Scientist: A tryptophan, one of several in the site, lies against two binding loops of this nanobody. The target is an SH3 domain-containing protein from Bacillaceae.

Target: MIQDKQCNMFKVMKQHKSSYPNPIQLSKNQAVIAGEKYSGNESWERWVYCFTLDKKLEGWVPEQIIKKVGKEALIIEDYIAKELNVEVGERIIKRKELNGWLWVKNVETEEEGWVPQENVKPIAVEE

Starting nanobody: QVQLVESGGGSVQAGGSLRLSCAASGYTSSIPFMGWFRQAPGKEREGVAALSTGLGNTYYADSVKGRFTVSLDNAKNTVYLQMNSLKPEDTALYYCAASRPGPSPGIGVENYEYWGQGTQVTVSA

Modelled complex:
Amino acid sequence: MIQDKQCNMFKVMKQHKSSYPNPIQLSKNQAVIAGEKYSGNESWERWVYCFTLDKKLEGWVPEQIIKKVGKEALIIEDYIAKELNVEVGERIIKRKELNGWLWVKNVETEEEGWVPQENVKPIAVEE
Amino acid sequence: QVQLVESGGGSVQAGGSLRLSCAASGYTSSIPFMGWFRQAPGKEREGVAALSTGLGNTYYADSVKGRFTVSLDNAKNTVYLQMNSLKPEDTALYYCAASRPGPSPGIGVENYEYWGQGTQVTVSA
């Protein structure tokens, strides 16, 4: 099988920095309060603003991981809105992609988090 | 089209205070994060503070924690930045910004889509 570089290795082309303590963190089957779906710029329409039931955490959640069951909204897979700080030239391994963001692992630091897809480019894995 | 208008800038002596305002209009849905950013001459734009319009959670750059407070008047769609104990290093053009959707905008410049024109803050030694 040819190594699929689109699913694996990327290089950071533009730095990404975020300082966001206490990102929303959700477990599979957790109920949430699903608020507004984004309706501004159509490029961003697959995000729903959610709150934990105890209202301690809030954030945008990809619509794809929210299941409506009657009047309830349940999370269908674990999700944490943790962004990863990365510098130009760093190498990252793509684990998941949602709505223009990649969940990645930084090769050097082994830290994981979301980075914007537009800030990275796939690289070929030789040998 | 989203419009953000900053006001309240000016000159002040070190140790003084200023309050910036940002009036937001022209959007079709709630903007869940609003932020303040600044750019000093010869430097990159950096995040200063941000606030969620939902739960009111606030976020600050380490350099301003304990000195600056961000707040929101929901009725007026206006975000404020109260700046106390100002230092010459706080001299910059201050911008208001509104976030795009994404995991966690915080105070990261790249997570903000709409920007005001800026208001100047000058702090004399």
């Amino acid at each position: 099988m040819i190594q699929d570089k689109q699913c694996n290795m990327f290089k950071v082309m533009k730095q990404h920095k975020s300082s966001y303590p206490n990102p929303i963190q959700l477990s599979k089957n957790q109920a949430v309060i699903a608020g507004e779906k984004y309706s501004g710029n159509e490029s961003w329409e697959r995000w729903v603003y959610c709150f934990t039931l105890d209202k301690k955490l809030e954030g945008w959640v990809p619509e794809q991981i929210i299941k409506k069951v009657g009047k309830e909204a349940l999370i269908i897979e674990d999700y944490i809105a943790k962004e990863l700080n990365v510098e130009v030239g760093e190498r990252i391994i793509k684990r998941k992609e949602l709505n223009g963001w990649l969940w990645v692992k930084n090769v050097e630091t082994e830290e994981e988090g979301w980075v914007p897809q537009e800030n990275v480019k796939p690289i070929a894995v030789e040998e | 089209q989203v419009q953000l208008v900053e006001s309240g800038g000016g000159s002040v002596q070190a140790g003084g205070s200023l309050r910036l305002s940002c009036a937001a209009s022209g959007y079709t849905s709630s903007i869940p994060f609003m932020g303040w950013f600044r750019q000093a001459p010869g430097k990159e734009r950096e995040g200063v503070a941000a606030l969620s319009t939902g739960l009111g959670n606030t976020y600050y750059a380490d350099s301003v924690k304990g000195r600056f407070t961000v707040s929101l008047d929901n009725a007026k769609n206006t975000v404020y930045l109260q700046m106390n104990s100002l230092k010459p290093e706080d001299t910059a053009l201050y911008y208001c910004a509104a976030s795009r959707p994404g995991p966690s905008p915080g105070i990261g410049v790249e997570n903000y889509e709409y920007w005001g024109q800026g208001t100047q803050v000058t702090v004399s030694a």

Colleague: That is the target's Trp60, which meets CDR1 and CDR3. Numbering runs sequentially along each chain, without an antibody scheme. All structures and binding outcomes here are computer predictions, not measurements. Each candidate carries mutations in the template, the best nanobody so far.

Scientist: What does Thr28Ser/Leu55Tyr/Pro101Gln do?

Colleague: Predicted binding is much weaker, with no reliable pose. In the template, CDR2's Leu55 rests on the target's Phe51, and CDR3's Pro101 sits among the target's Tyr38, Trp44, Trp47 and Trp60. Polar glutamine may suit those rings poorly, or tyrosine may crowd position 55. CDR1's Thr28 makes only marginal contact.

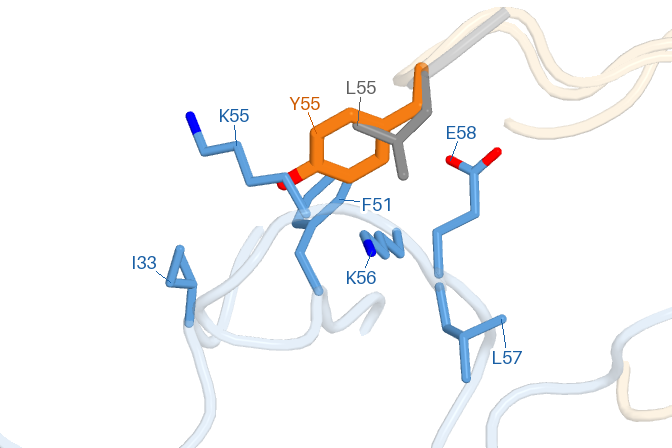
Leu55Tyr, overlaid on the template's pose near the target's Phe51 and Glu58, with the old side chain gray, the new one orange and target residues blue. Each close-up shows one of several predicted models, with close polar atoms joined by dashes; the text follows the consensus of the predictions, so the two can differ.

Scientist: And Tyr59Phe/Pro103Ser?

Colleague: This is expected to be a far weaker binder, and its placement is uncertain. Phenylalanine lacks the hydroxyl that CDR2's Tyr59 uses to hydrogen-bond to the target's Tyr20. CDR3's Pro103 nestles against the target's Trp47, Ala81, Trp101 and Trp114, where serine offers less nonpolar surface.

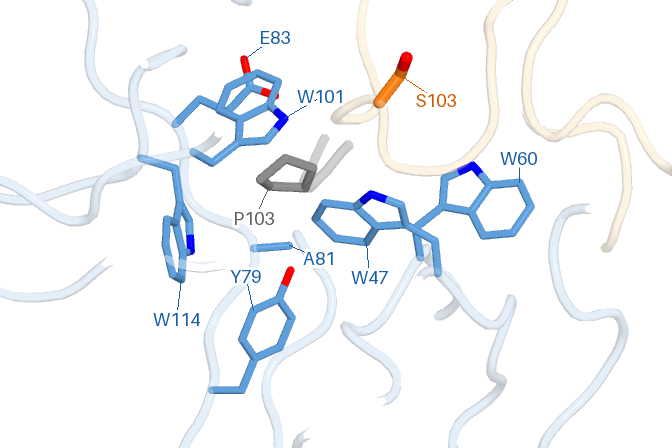
Pro103Ser, overlaid on the template's pose beside the target's Trp47, Trp101 and Trp114.

Scientist: What about Pro103Val/Ile107Leu?

Colleague: Predicted binding is again much weaker, and no dependable pose emerges. Valine is nonpolar, so the tryptophans may need proline's shape or rigidity too. However, CDR3's Ile107, which touches the target's Ser19, also changes.

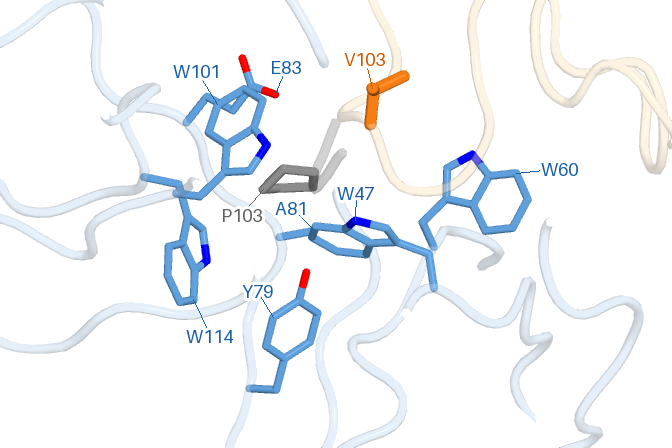
Pro103Val, overlaid on the template's pose among the target's Trp47, Ala81 and Trp114.

Scientist: How does Pro101Ile/Glu113His fare?

Colleague: It is expected to be a much weaker binder, with no trustworthy pose. Branched isoleucine may fit the aromatic cluster less neatly than proline, and replacing CDR3's Glu113 puts its hydrogen bond to the target's Asn41 at risk.

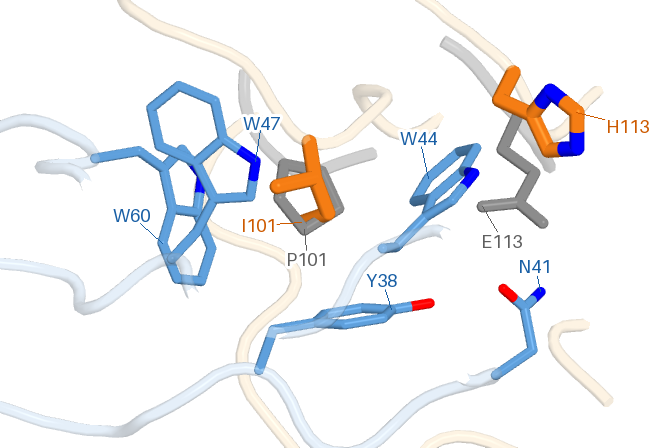
Pro101Ile/Glu113His with the target's Tyr38, Asn41, Trp44, Trp47 and Trp60.

Scientist: And Pro32Ile/Gly54Arg/Glu110Gly?

Colleague: Predicted binding is essentially unchanged, so the template stays. In CDR1, Ile32 covers the target's Tyr49 and Trp60 as proline does. CDR2's Arg54 gains a salt bridge to the target's Glu36, while CDR3's Gly110 gives up hydrogen bonds to the target's His16 and Asn119. Gains and losses may cancel.

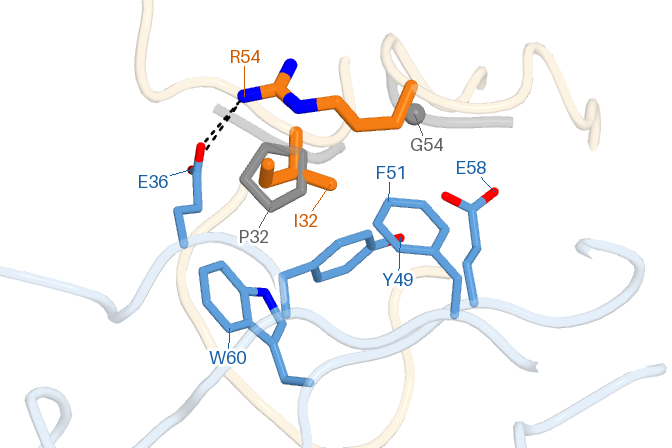
Pro32Ile/Gly54Arg near the target's Glu36, Tyr49, Phe51 and Trp60.

Scientist: What happens with Ser99Gln/Asn111Arg?

Colleague: This is expected to be a stronger binder, and it becomes the template. In CDR3, Asn111 only grazes the target, whereas the longer, positive Arg111 forms a salt bridge with the target's Glu83 and lies against its Trp101. That probably explains the gain, since neither residue at 99 makes steady contact. The nanobody's Glu110 loses its hydrogen bonds along the way.

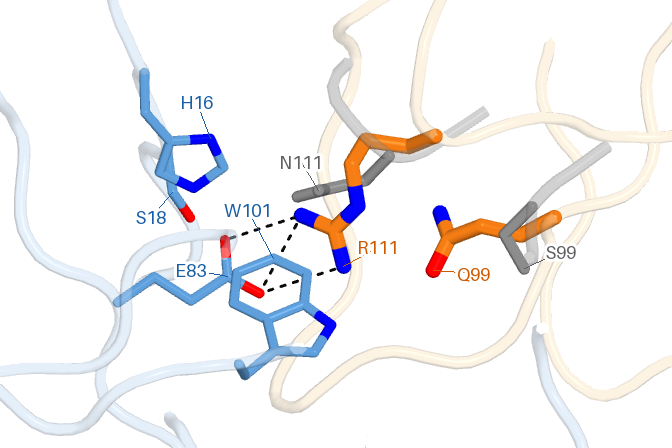
Ser99Gln/Asn111Arg with the target's His16, Ser18, Glu83 and Trp101.

Scientist: And Pro32Tyr/Pro105Leu/Gly108Glu?

Colleague: Predicted binding is much stronger, and all three carry forward. Tyr32 keeps proline's contacts with the target's Tyr49 and Trp60, extends to its Phe51, and hydrogen-bonds to its Glu36 backbone. In CDR3, Glu108 reaches the target's Lys17 and hydrogen-bonds to its Ser19, where glycine has no steady contact. Leu105, like proline, rests on the target's Tyr20. The nanobody's Ser30 also gains hydrogen bonds to the target's Ser39. No single mutation can take the credit.

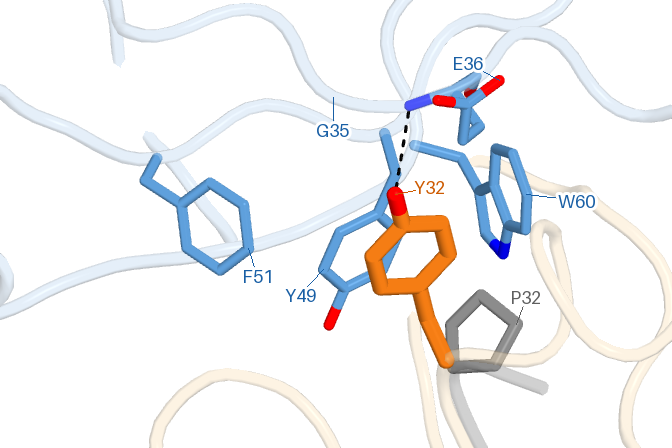
Pro32Tyr beside the target's Glu36, Tyr49, Phe51 and Trp60.

Scientist: What of Tyr32Ser/Pro103Thr/Leu105Asn?

Colleague: That is expected to be a far weaker binder. Little Ser32 no longer reaches the target's Glu36 or Phe51. Thr103 stays among the tryptophans and hydrogen-bonds to the target's Glu83, and Asn105 still meets the target's Tyr20. Polar groups probably serve these aromatic surfaces less well, even where contact survives.

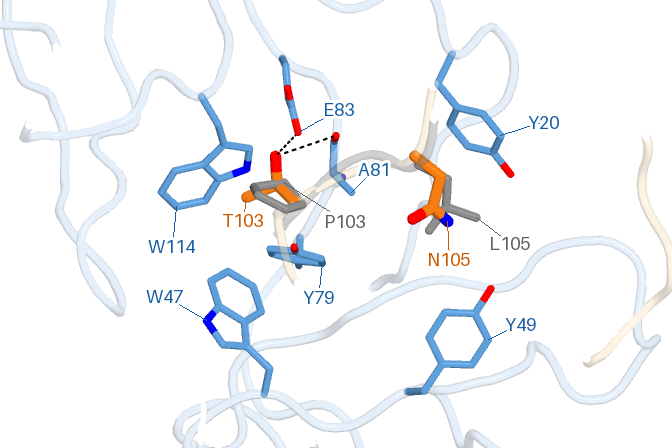
Pro103Thr/Leu105Asn near the target's Tyr20, Trp47, Glu83 and Trp114.

Scientist: And Gly102Ala/Arg111Lys?

Colleague: Predicted binding is stronger, making this the new template. Gly102 in CDR3 merely brushes the target, but alanine's methyl settles against the target's Trp101 and may steady the loop. Lys111 keeps the salt bridge to the target's Glu83 and adds a hydrogen bond to its Ser18. Either could help.

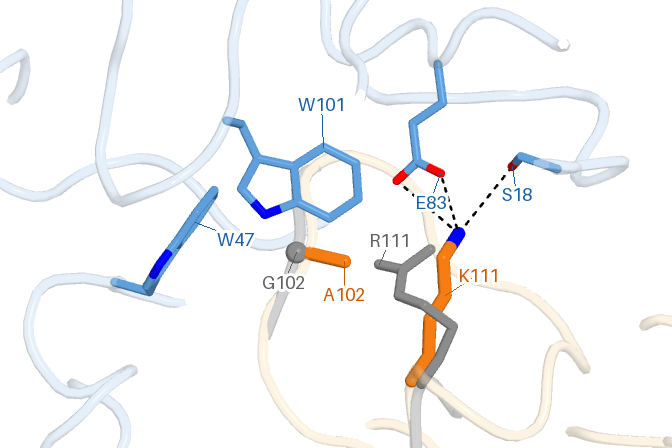
Gly102Ala/Arg111Lys with the target's Ser18, Trp47, Glu83 and Trp101.

Scientist: How about Pro101Val/Lys111Asn?

Colleague: Expect a much weaker binder. Val101 still touches the target's Tyr38 and Trp60 but loses its Trp44 and Trp47. Short, neutral Asn111 gives up both the salt bridge and the hydrogen bond, so CDR3 loses its hold in two places.

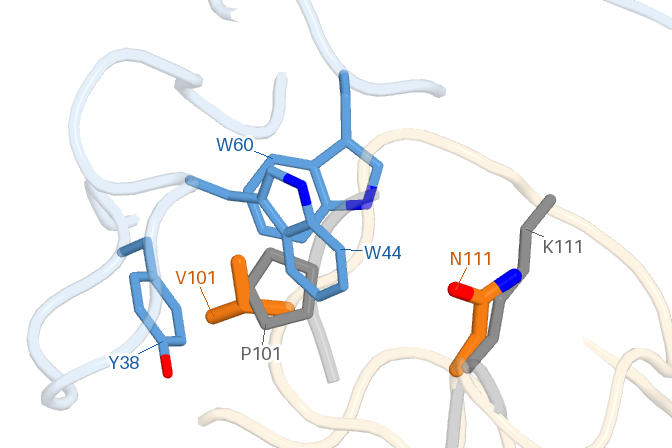
Pro101Val/Lys111Asn near the target's Tyr38, Trp44 and Trp60, with the template overlaid on the candidate's pose.

Scientist: And Tyr27Leu/Pro103Ser?

Colleague: Predicted binding is far weaker, and the pose is unresolved. CDR1's Tyr27 has no steady target contact, so losing proline from the tryptophan pocket is the likelier cause, though Tyr27 could support its own loop.

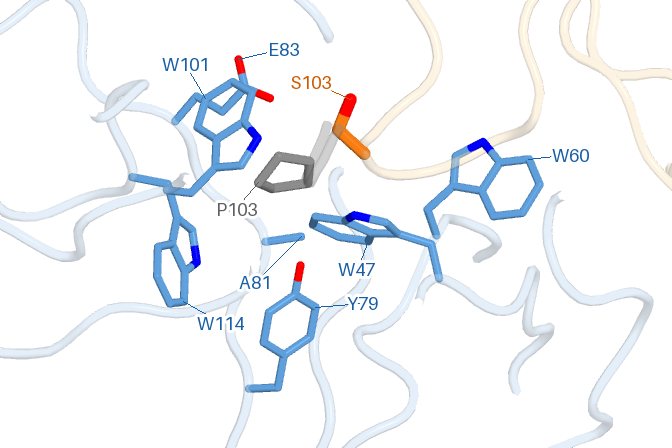
Pro103Ser, overlaid on the template's pose by the target's Trp47, Trp101 and Trp114.

Scientist: What does Ser30Gly/Ser52Asp do?

Colleague: It is expected to be a much weaker binder. Gly30 loses serine's hydrogen bonds to the target's Ser39. In CDR2, Ser52 hydrogen-bonds to the target's Glu58, and aspartate instead puts two negative charges close together, which probably repel. The nanobody's Tyr32 also slips off the target's Glu36 and Phe51.

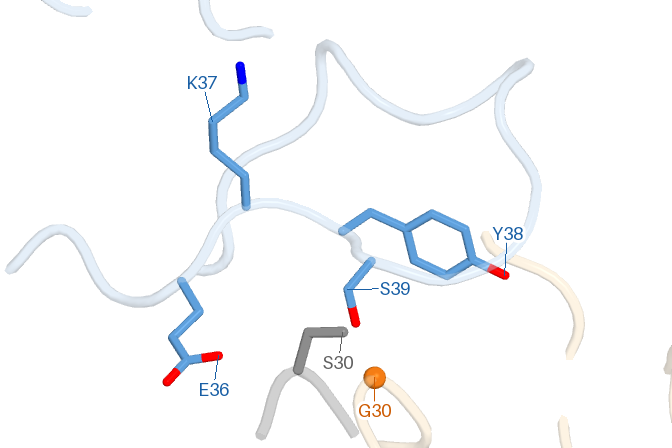
Ser30Gly beside the target's Glu36, Tyr38 and Ser39.

Scientist: And Ala102Gly/Glu108Gly?

Colleague: Predicted binding is much weaker. Gly102 lacks the methyl that meets the target's Trp101, and Gly108 abandons the target's Lys17 and Ser19. The nanobody's Tyr59 loses its bonds to that serine too. Two glycines may also loosen CDR3.

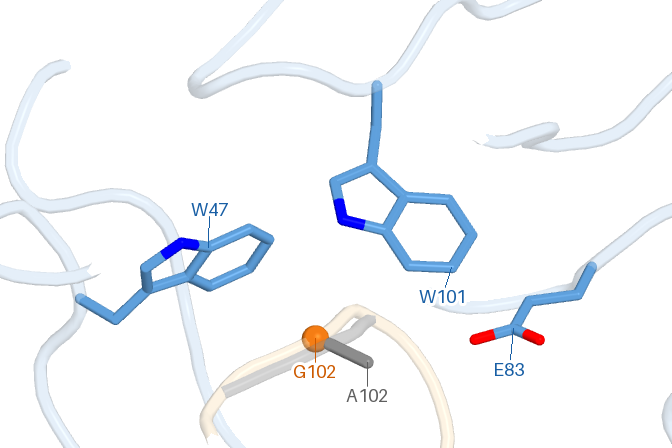
Ala102Gly near the target's Trp47, Glu83 and Trp101.

Scientist: How does Tyr32Ile/Leu105Pro come out?

Colleague: As a weaker binder, by prediction. Ile32 retains the target's Tyr49 and Trp60 but loses its Phe51 and the hydrogen bond to its Glu36 backbone. Pro105 still touches the target's Tyr20, so the contacts point toward tyrosine's lost reach.

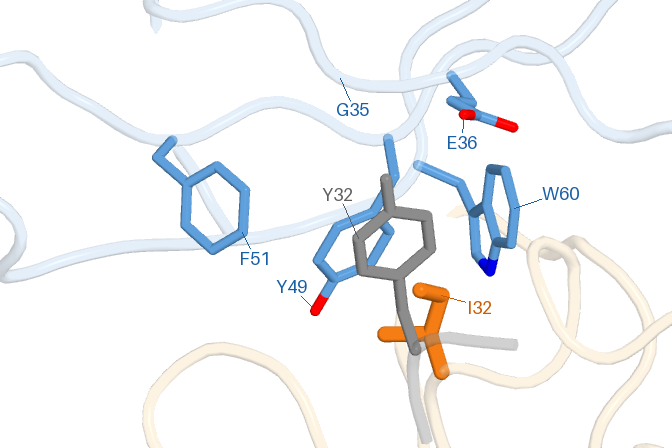
Tyr32Ile with the target's Glu36, Tyr49, Phe51 and Trp60.

Scientist: And Tyr27Ile/Gln99Tyr?

Colleague: Predicted binding is far weaker. Neither position holds the target steadily before or after, so their own contacts don't explain it. The nanobody's Ser30 does lose the target's Tyr38 and Ser39, which suggests an indirect change in loop shape.

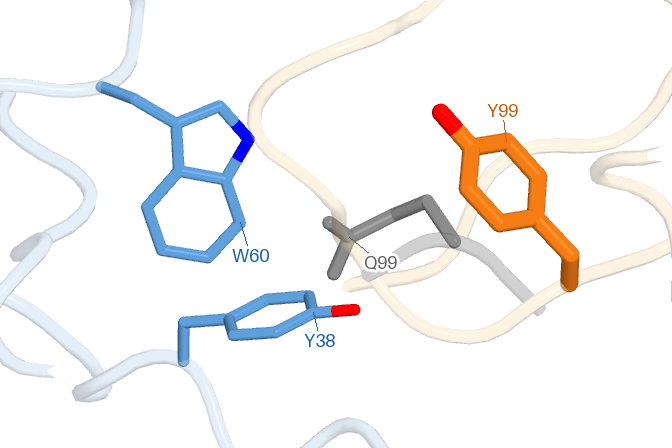
Gln99Tyr near the target's Tyr38 and Trp60.

Scientist: What about Ser52Arg/Pro101Thr/Leu105Asp?

Colleague: This is expected to be a much weaker binder, with no credible pose. Arginine complements the charge of the target's Glu58 but may be too bulky for serine's place. Threonine removes proline's ring from the aromatic cluster, and aspartate puts a charge where leucine meets the target's Tyr20. Any could be responsible.

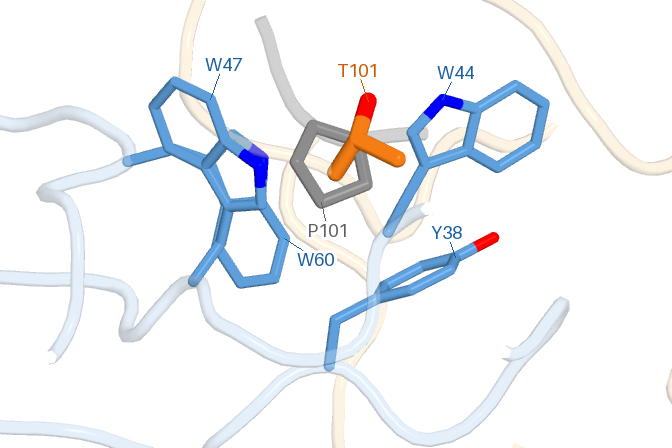
Pro101Thr, overlaid on the template's pose among the target's Tyr38, Trp44, Trp47 and Trp60.

Scientist: And Ser29Asn/Arg100Met?

Colleague: Predicted binding is weaker. CDR1's residue 29 skims the target's Glu36 either way, and CDR3's Met100 lies on the target's Trp44 as arginine does. The contacts leave this unexplained, though a positive charge may suit that ring better.

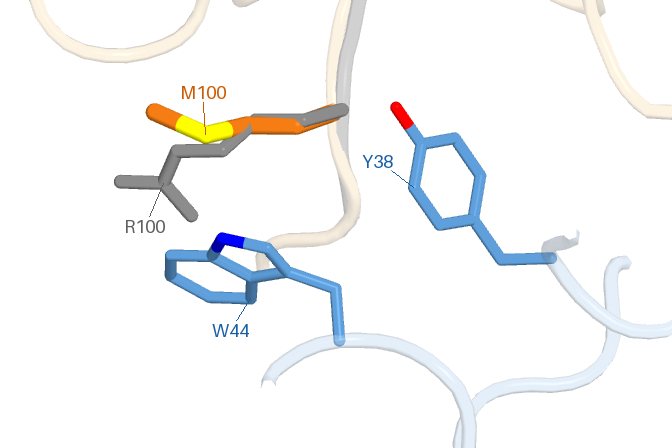
Arg100Met beside the target's Tyr38 and Trp44.

Scientist: What happens with Ala102Gly/Glu108Asn?

Colleague: It is expected to be a far weaker binder. Gly102 again loses its grip on the target's Trp101. Asn108 hydrogen-bonds to the target's Lys17 backbone but misses its Ser19. An earlier template accommodates Gly102, so glutamate's length and charge probably matter too.

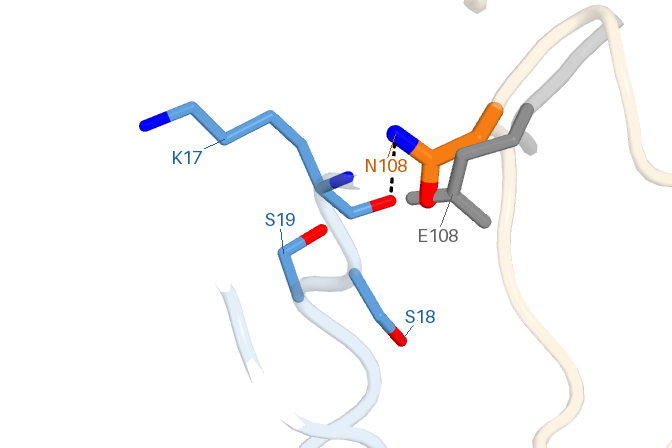
Glu108Asn with the target's Lys17, Ser18 and Ser19.

Scientist: Which design is best overall?

Colleague: The template carrying Pro32Tyr/Ser99Gln/Gly102Ala/Pro105Leu/Gly108Glu/Asn111Lys relative to the start. Its predicted binding is far stronger, and its interface is modelled with confidence.

Final nanobody: QVQLVESGGGSVQAGGSLRLSCAASGYTSSIYFMGWFRQAPGKEREGVAALSTGLGNTYYADSVKGRFTVSLDNAKNTVYLQMNSLKPEDTALYYCAAQRPAPSLGIEVEKYEYWGQGTQVTVSA

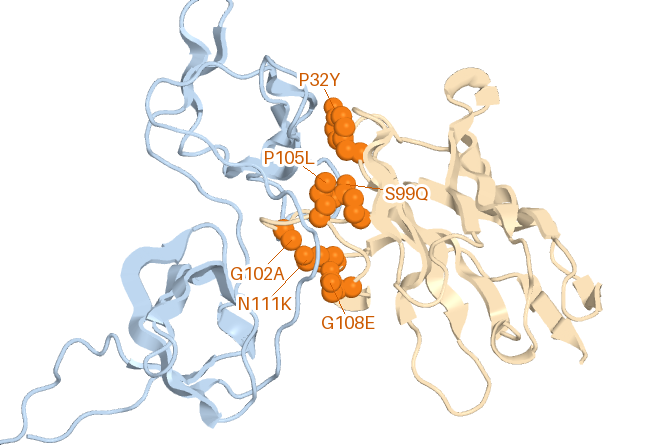
The whole final complex, with the target pale blue, the nanobody pale orange and side chains that differ from the start as orange spheres.

Scientist: So what does this target want from a binder?

Colleague: The predictions favor compact nonpolar residues against its tryptophans: the nanobody's Pro101 and Pro103, with Ala102 between them. They favor a large aromatic at 32, spanning the target's Tyr49, Phe51 and Trp60 while offering a hydrogen bond, and a nonpolar residue at 105 against the target's Tyr20.

Around that core, they favor a long positive side chain at 111 for the target's Glu83, glutamate at 108 for its Lys17 and Ser19, and small hydroxyls at 30 and 52 for its Ser39 and Glu58.

They disfavor replacing either central proline, putting an acid beside the target's Glu58, or trimming side chains that reach the surface. Even the nanobody's positions 27 and 99 deserve caution despite little contact. Since every candidate combines mutations, these preferences remain inferences.